The target was a tail fiber assembly protein from Herbaspirillum.

Target sequence: MQTFAIIEKDMVVNIVLSDDTEQLARGLAQGQRAEGLPTDSSVAIGDRYAKGKFISCDRSPAPLALDMEQVLARNKVTYTGLMTIAGMAIEPLKDAAELGQATAEELSALAAWRQYRIDLSRVNLSADPVEWPAEPSATP

Starting nanobody (numbered sequentially, like the target): QVQLVESGGGLVQVGGSLRLSCVVSGSTSRIIETGWYRQAPGKRREMVADITLLGDTFYAGSVKGRFTISRDNAKKTSYLQMNNVKPEDTGVYYCRLVVNHEYWGQGTQVTVSS

All structures and effects on binding described here were computed, not measured.

The F58H substitution in CDR2 gave a poorer predicted binder than the starting design, which remained the current lead. Binder Phe58 had rested against Ala73, Arg74 and Val77 on a target helix. The histidine variant could not be placed reliably, suggesting that a smaller, more polar ring suited this patch less well.

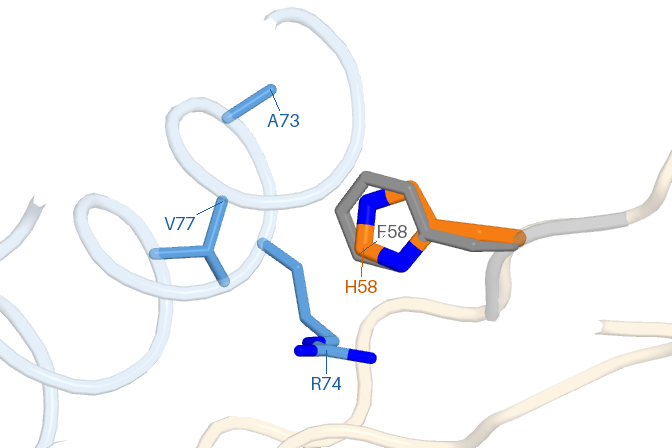
F58H beside target Ala73, Arg74 and Val77, with the old side chain gray, the new one orange and target residues blue. In every panel, a dashed line is a polar contact in that particular model; some don't hold up in repeat predictions, and the text doesn't count them.

V99T, in CDR3, produced a better predicted binder and became the current lead. Both valine and threonine only grazed target Trp132. The nanobody repositioned, however, and its Asn100 met target Ala134, so the benefit may have been indirect.

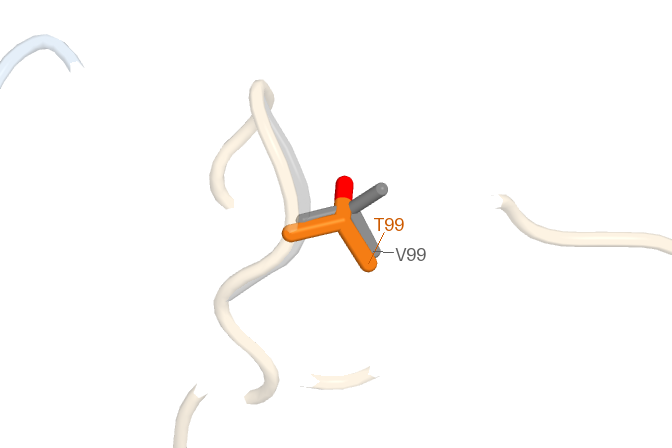
The V99T substitution, with no target residue near enough to show.

With L54F in CDR2, predicted binding was essentially unchanged, and the lead was retained. Leucine had contacted target Gly81, whereas the larger ring also reached Thr78 and Ile85. Binder Arg30 and Leu53 both lost Ile85, and Leu53 lost Leu82, so the new packing may simply have replaced that of its neighbors.

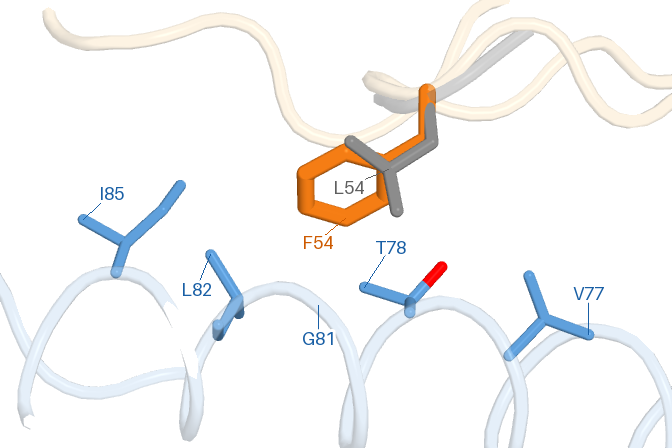
L54F with target Val77, Thr78, Gly81, Leu82 and Ile85.

The F58I variant was a far poorer predicted binder and was set aside. Isoleucine kept target Val77 but gave up Ala73 and Arg74. As the pose changed, binder Ile32 also lost its packing against target Trp132, and Glu33 against Arg74. Hydrophobicity alone appeared insufficient at position 58.

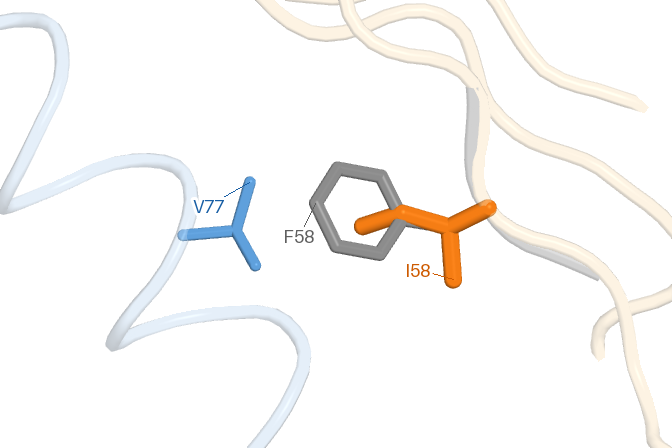
F58I beside target Val77.

Combining T34M in CDR1 with T52V in CDR2 yielded a better predicted binder, and both were carried forward. Neither residue at position 34 touched the target consistently. At position 52, threonine had contacted target Val77, whereas valine lay against Arg74, whose long aliphatic stem can accept nonpolar packing. The contributions of the two substitutions could not be separated.

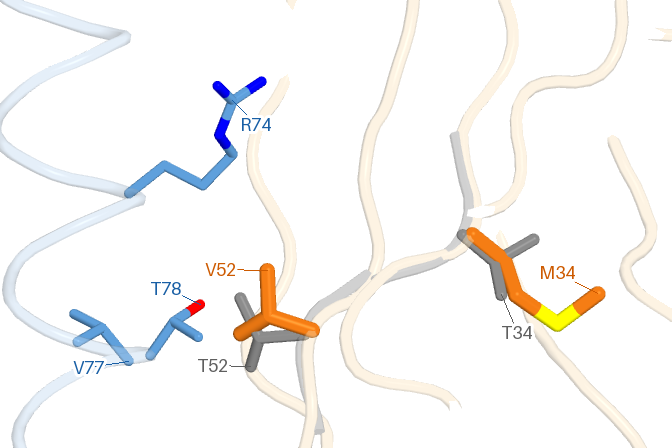
T52V and T34M, with target Arg74, Val77 and Thr78.

R96G, in CDR3, made the nanobody a much poorer predicted binder and was discarded. Binder Arg96 had formed a salt bridge with target Asp128, despite lying near the likewise positive Arg74. Glycine made no lasting contact, and in the altered pose framework Arg44 and Arg45 lost contacts along the target's Pro63–Ala65 loop. The salt bridge probably outweighed the nearby repulsion and helped hold the orientation.

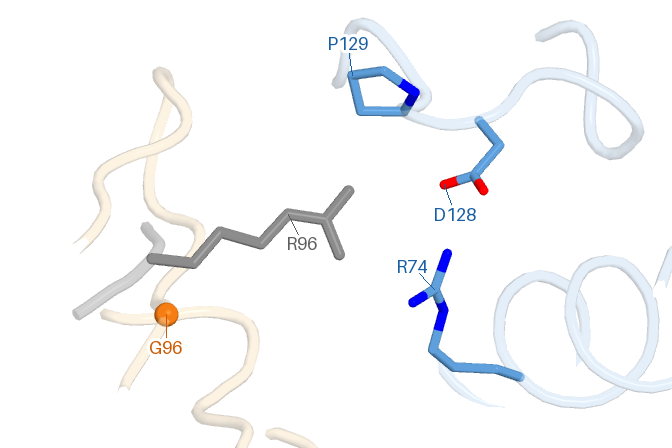
R96G with target Arg74, Asp128 and Pro129.

The CDR3 variant E102L was neither a better nor a poorer predicted binder, and was not adopted. Leucine lay against target Pro129 as glutamate had, suggesting that this contact did not require a charge.

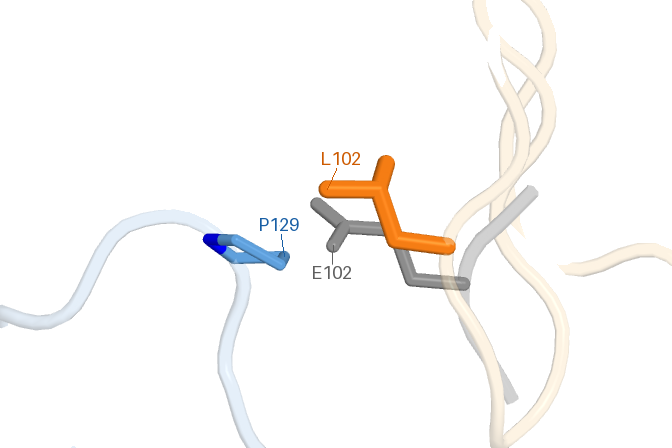
E102L beside target Pro129.

A poorer predicted binder resulted from V98S, also in CDR3, and the lead stood. Valine had packed against target Pro129, while the smaller, polar serine only brushed Trp132. Binder Glu33 gained a hydrogen bond to target Thr78, but the Arg96 salt bridge to Asp128 and the Arg45 backbone bond to Pro63 disappeared. Valine may therefore have steadied the interface beyond its own contact.

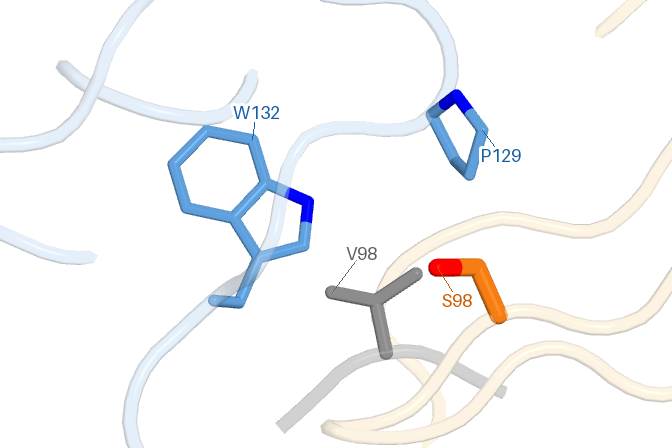
V98S with target Pro129 and Trp132.

N100S left predicted binding about level and was not kept. Although the pose moved, serine in this CDR3 position preserved asparagine's contact with target Ala134, which seemed to accept either small polar side chain.

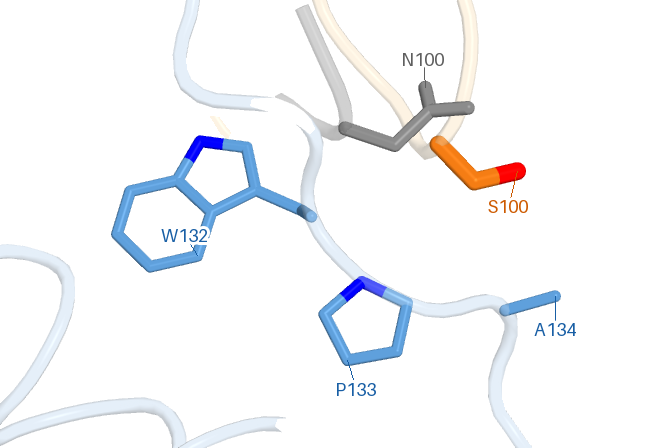
N100S with target Trp132, Pro133 and Ala134.

S29G, in CDR1, gave a comparable predicted binder, so the lead was unchanged. Neither serine nor glycine engaged the target consistently, in keeping with a position outside the contact surface.

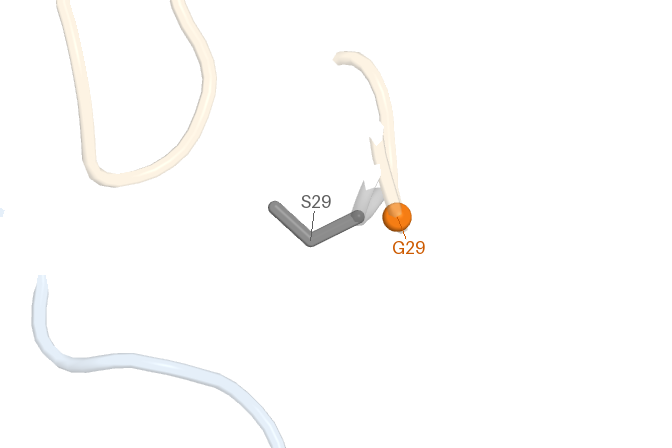
The S29G substitution, with no target residue within drawing range.

The CDR1 substitution E33Y made no appreciable difference to predicted binding and was not pursued. Tyrosine replaced glutamate's salt bridge to target Arg74 with a hydrogen bond and maintained the packing there. The nanobody settled differently, losing backbone bonds from its Arg45 to target Pro63 and from Tyr59 to Gln70. A neutral polar partner for Arg74 appeared adequate here, perhaps because binder Asp50 could still supply a negative charge.

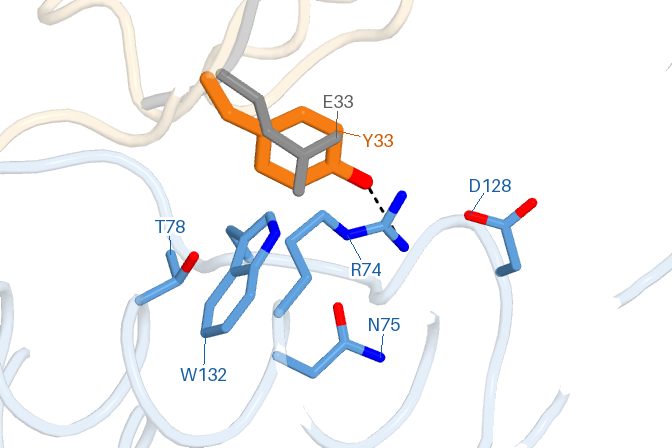
E33Y with target Arg74, Asn75, Thr78, Asp128 and Trp132.

Together, R30T in CDR1 and F58L in CDR2 gave a far poorer predicted binder, and both were dropped. Binder Arg30 had lain against target Ile85 and formed a salt bridge with Glu135, while Phe58 had covered Ala73, Arg74 and Val77. No dependable pose emerged for the variant. Losing either the charge or the ring, or both, could have been responsible.

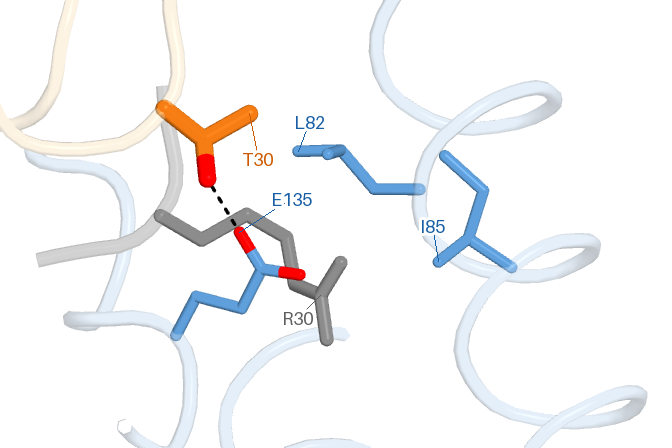
R30T with target Leu82, Ile85 and Glu135.

The CDR2 variant L53V was a better predicted binder and took over as the current lead. The shorter valine retained target Gly81 and Leu82 but no longer reached Ile85. Binder Glu33 gained a hydrogen bond to target Thr78, while Phe58 lost Ala73. A compact side chain may have let the loop sit more favorably against the helix.

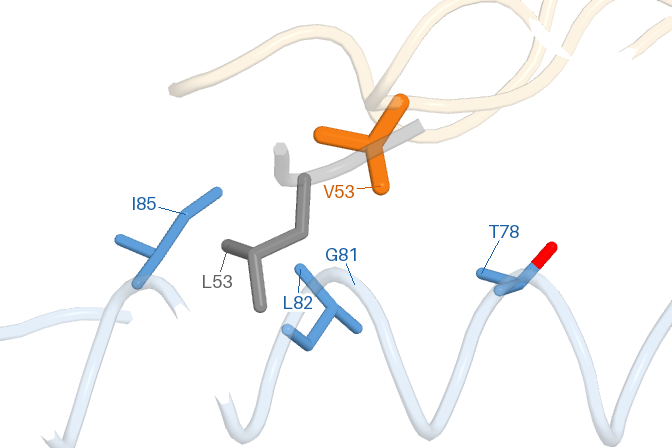
L53V with target Thr78, Gly81, Leu82 and Ile85.

Pairing V53I with F58I produced a much poorer predicted binder, leaving the lead in place. Ile53 regained target Ile85, but Ile58 held only Arg74 where phenylalanine had also covered Val77. Framework Gln39 and Arg44 lost contacts with the target's Ala62–Leu64 stretch, and binder Glu102 approached the similarly charged Asp128. Since F58I had been strongly detrimental alone, it was the likelier cause, and the effect of V53I remained unresolved.

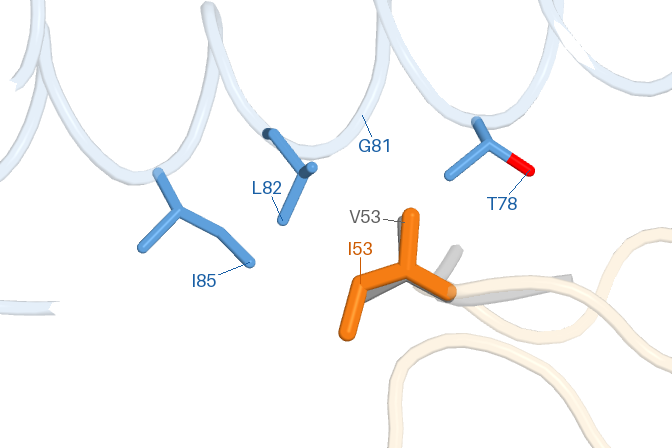
V53I with target Thr78, Gly81, Leu82 and Ile85.

F58N gave a far poorer predicted binder and was rejected. The short, polar asparagine sustained neither of the ring's contacts with target Arg74 and Val77. Binder Val52 also lost Arg74, and framework Thr108 lost a hydrogen bond to target Asn14, suggesting that the ring supported distant contacts as well.

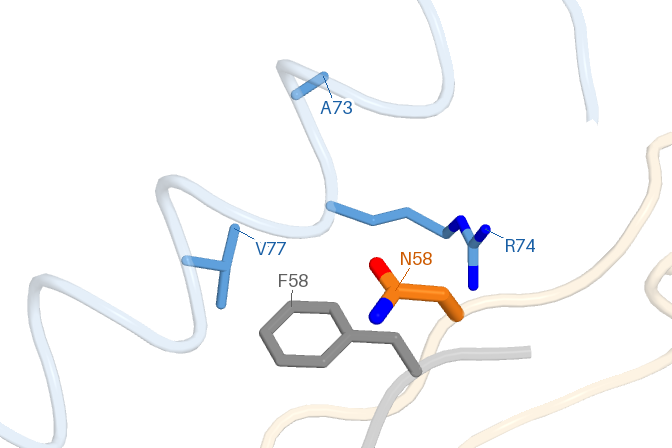
F58N with target Ala73, Arg74 and Val77.

With F58V, the nanobody was a much poorer predicted binder, and the lead was kept. Valine touched target Arg74 but not Val77, which binder Val52 picked up instead. The pose moved, separating framework Tyr37, Gln39 and Arg44 from target Leu64, Ala62 and Pro63, respectively. A small branched group apparently could not replace the broad, flat face of phenylalanine.

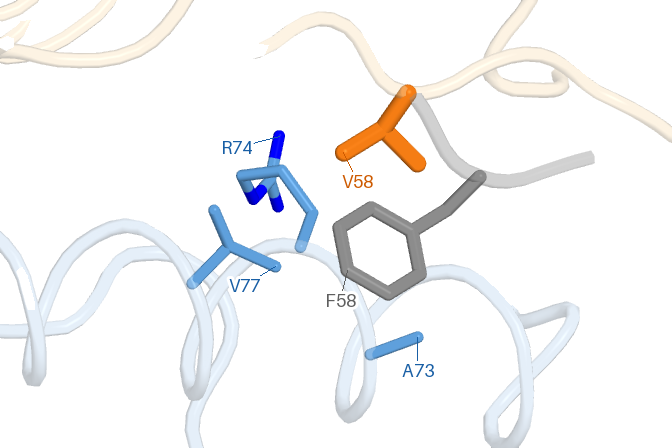
F58V with target Ala73, Arg74 and Val77.

L54N in CDR2 combined with R96W in CDR3 yielded a far poorer predicted binder, and neither was retained. In the lead, Leu54 had packed against target Gly81 and Ile85, and Arg96 had paired with Asp128. The variant's placement was too uncertain to assign contacts. Removing the positive charge could account for the result, as with R96G, but a cost from the polar Asn54 could not be excluded.

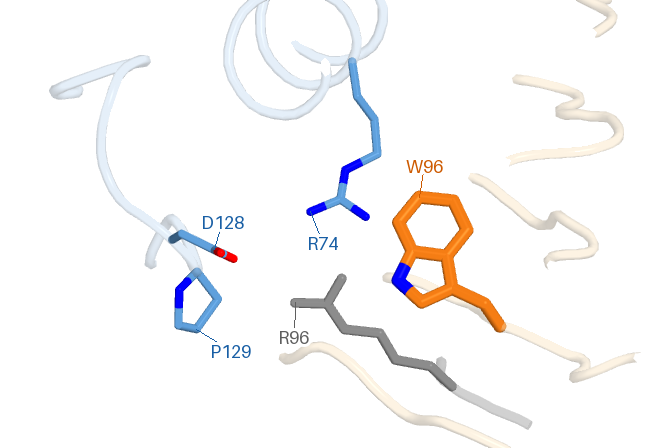
R96W with target Arg74, Asp128 and Pro129.

The best design carried T34M, T52V, L53V and V99T. It was a far better predicted binder than the starting nanobody, and its interface was modelled with confidence.

Final sequence: QVQLVESGGGLVQVGGSLRLSCVVSGSTSRIIEMGWYRQAPGKRREMVADIVVLGDTFYAGSVKGRFTISRDNAKKTSYLQMNNVKPEDTGVYYCRLVTNHEYWGQGTQVTVSS

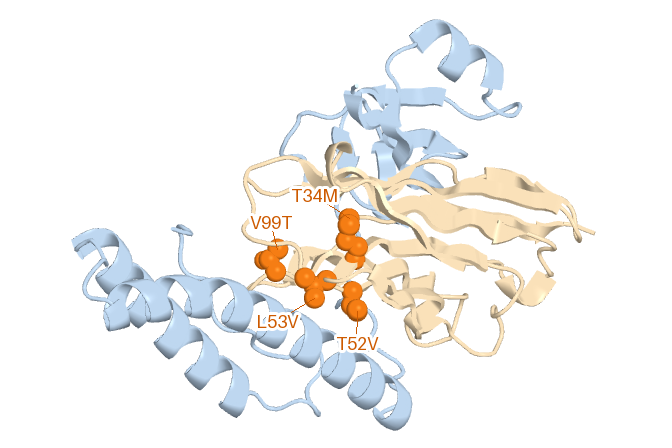
The final complex, with the target pale blue, the binder pale orange and the substituted side chains as orange spheres.

The predictions favored a binder built around the target helix bearing Arg74. That arginine formed salt bridges with binder Glu33 and Asp50, hydrogen-bonded to Tyr37, and packed against Val52 and Phe58, although tyrosine was tolerated at position 33. Position 58 called for phenylalanine, as every smaller or more polar replacement fared worse. Farther along the helix, Gly81, Leu82 and Ile85 were met by nonpolar side chains, with valine preferred to leucine at binder position 53 and either leucine or phenylalanine accepted at 54.

Beyond the helix, the predictions favored arginine at binder position 96 for target Asp128, and nonpolar valine at 98 for Pro129. Threonine was preferred at 99, for reasons its own contacts did not reveal. Binder Arg30 paired with target Glu135, and framework Arg44, Arg45 and Trp104 held the Pro63–Ala65 loop, though none was tested alone. Positions 29, 100 and 102 tolerated the substitutions tried. The changes to avoid, on these predictions, were replacing Phe58, removing the Arg96 charge and putting a small polar residue at position 98.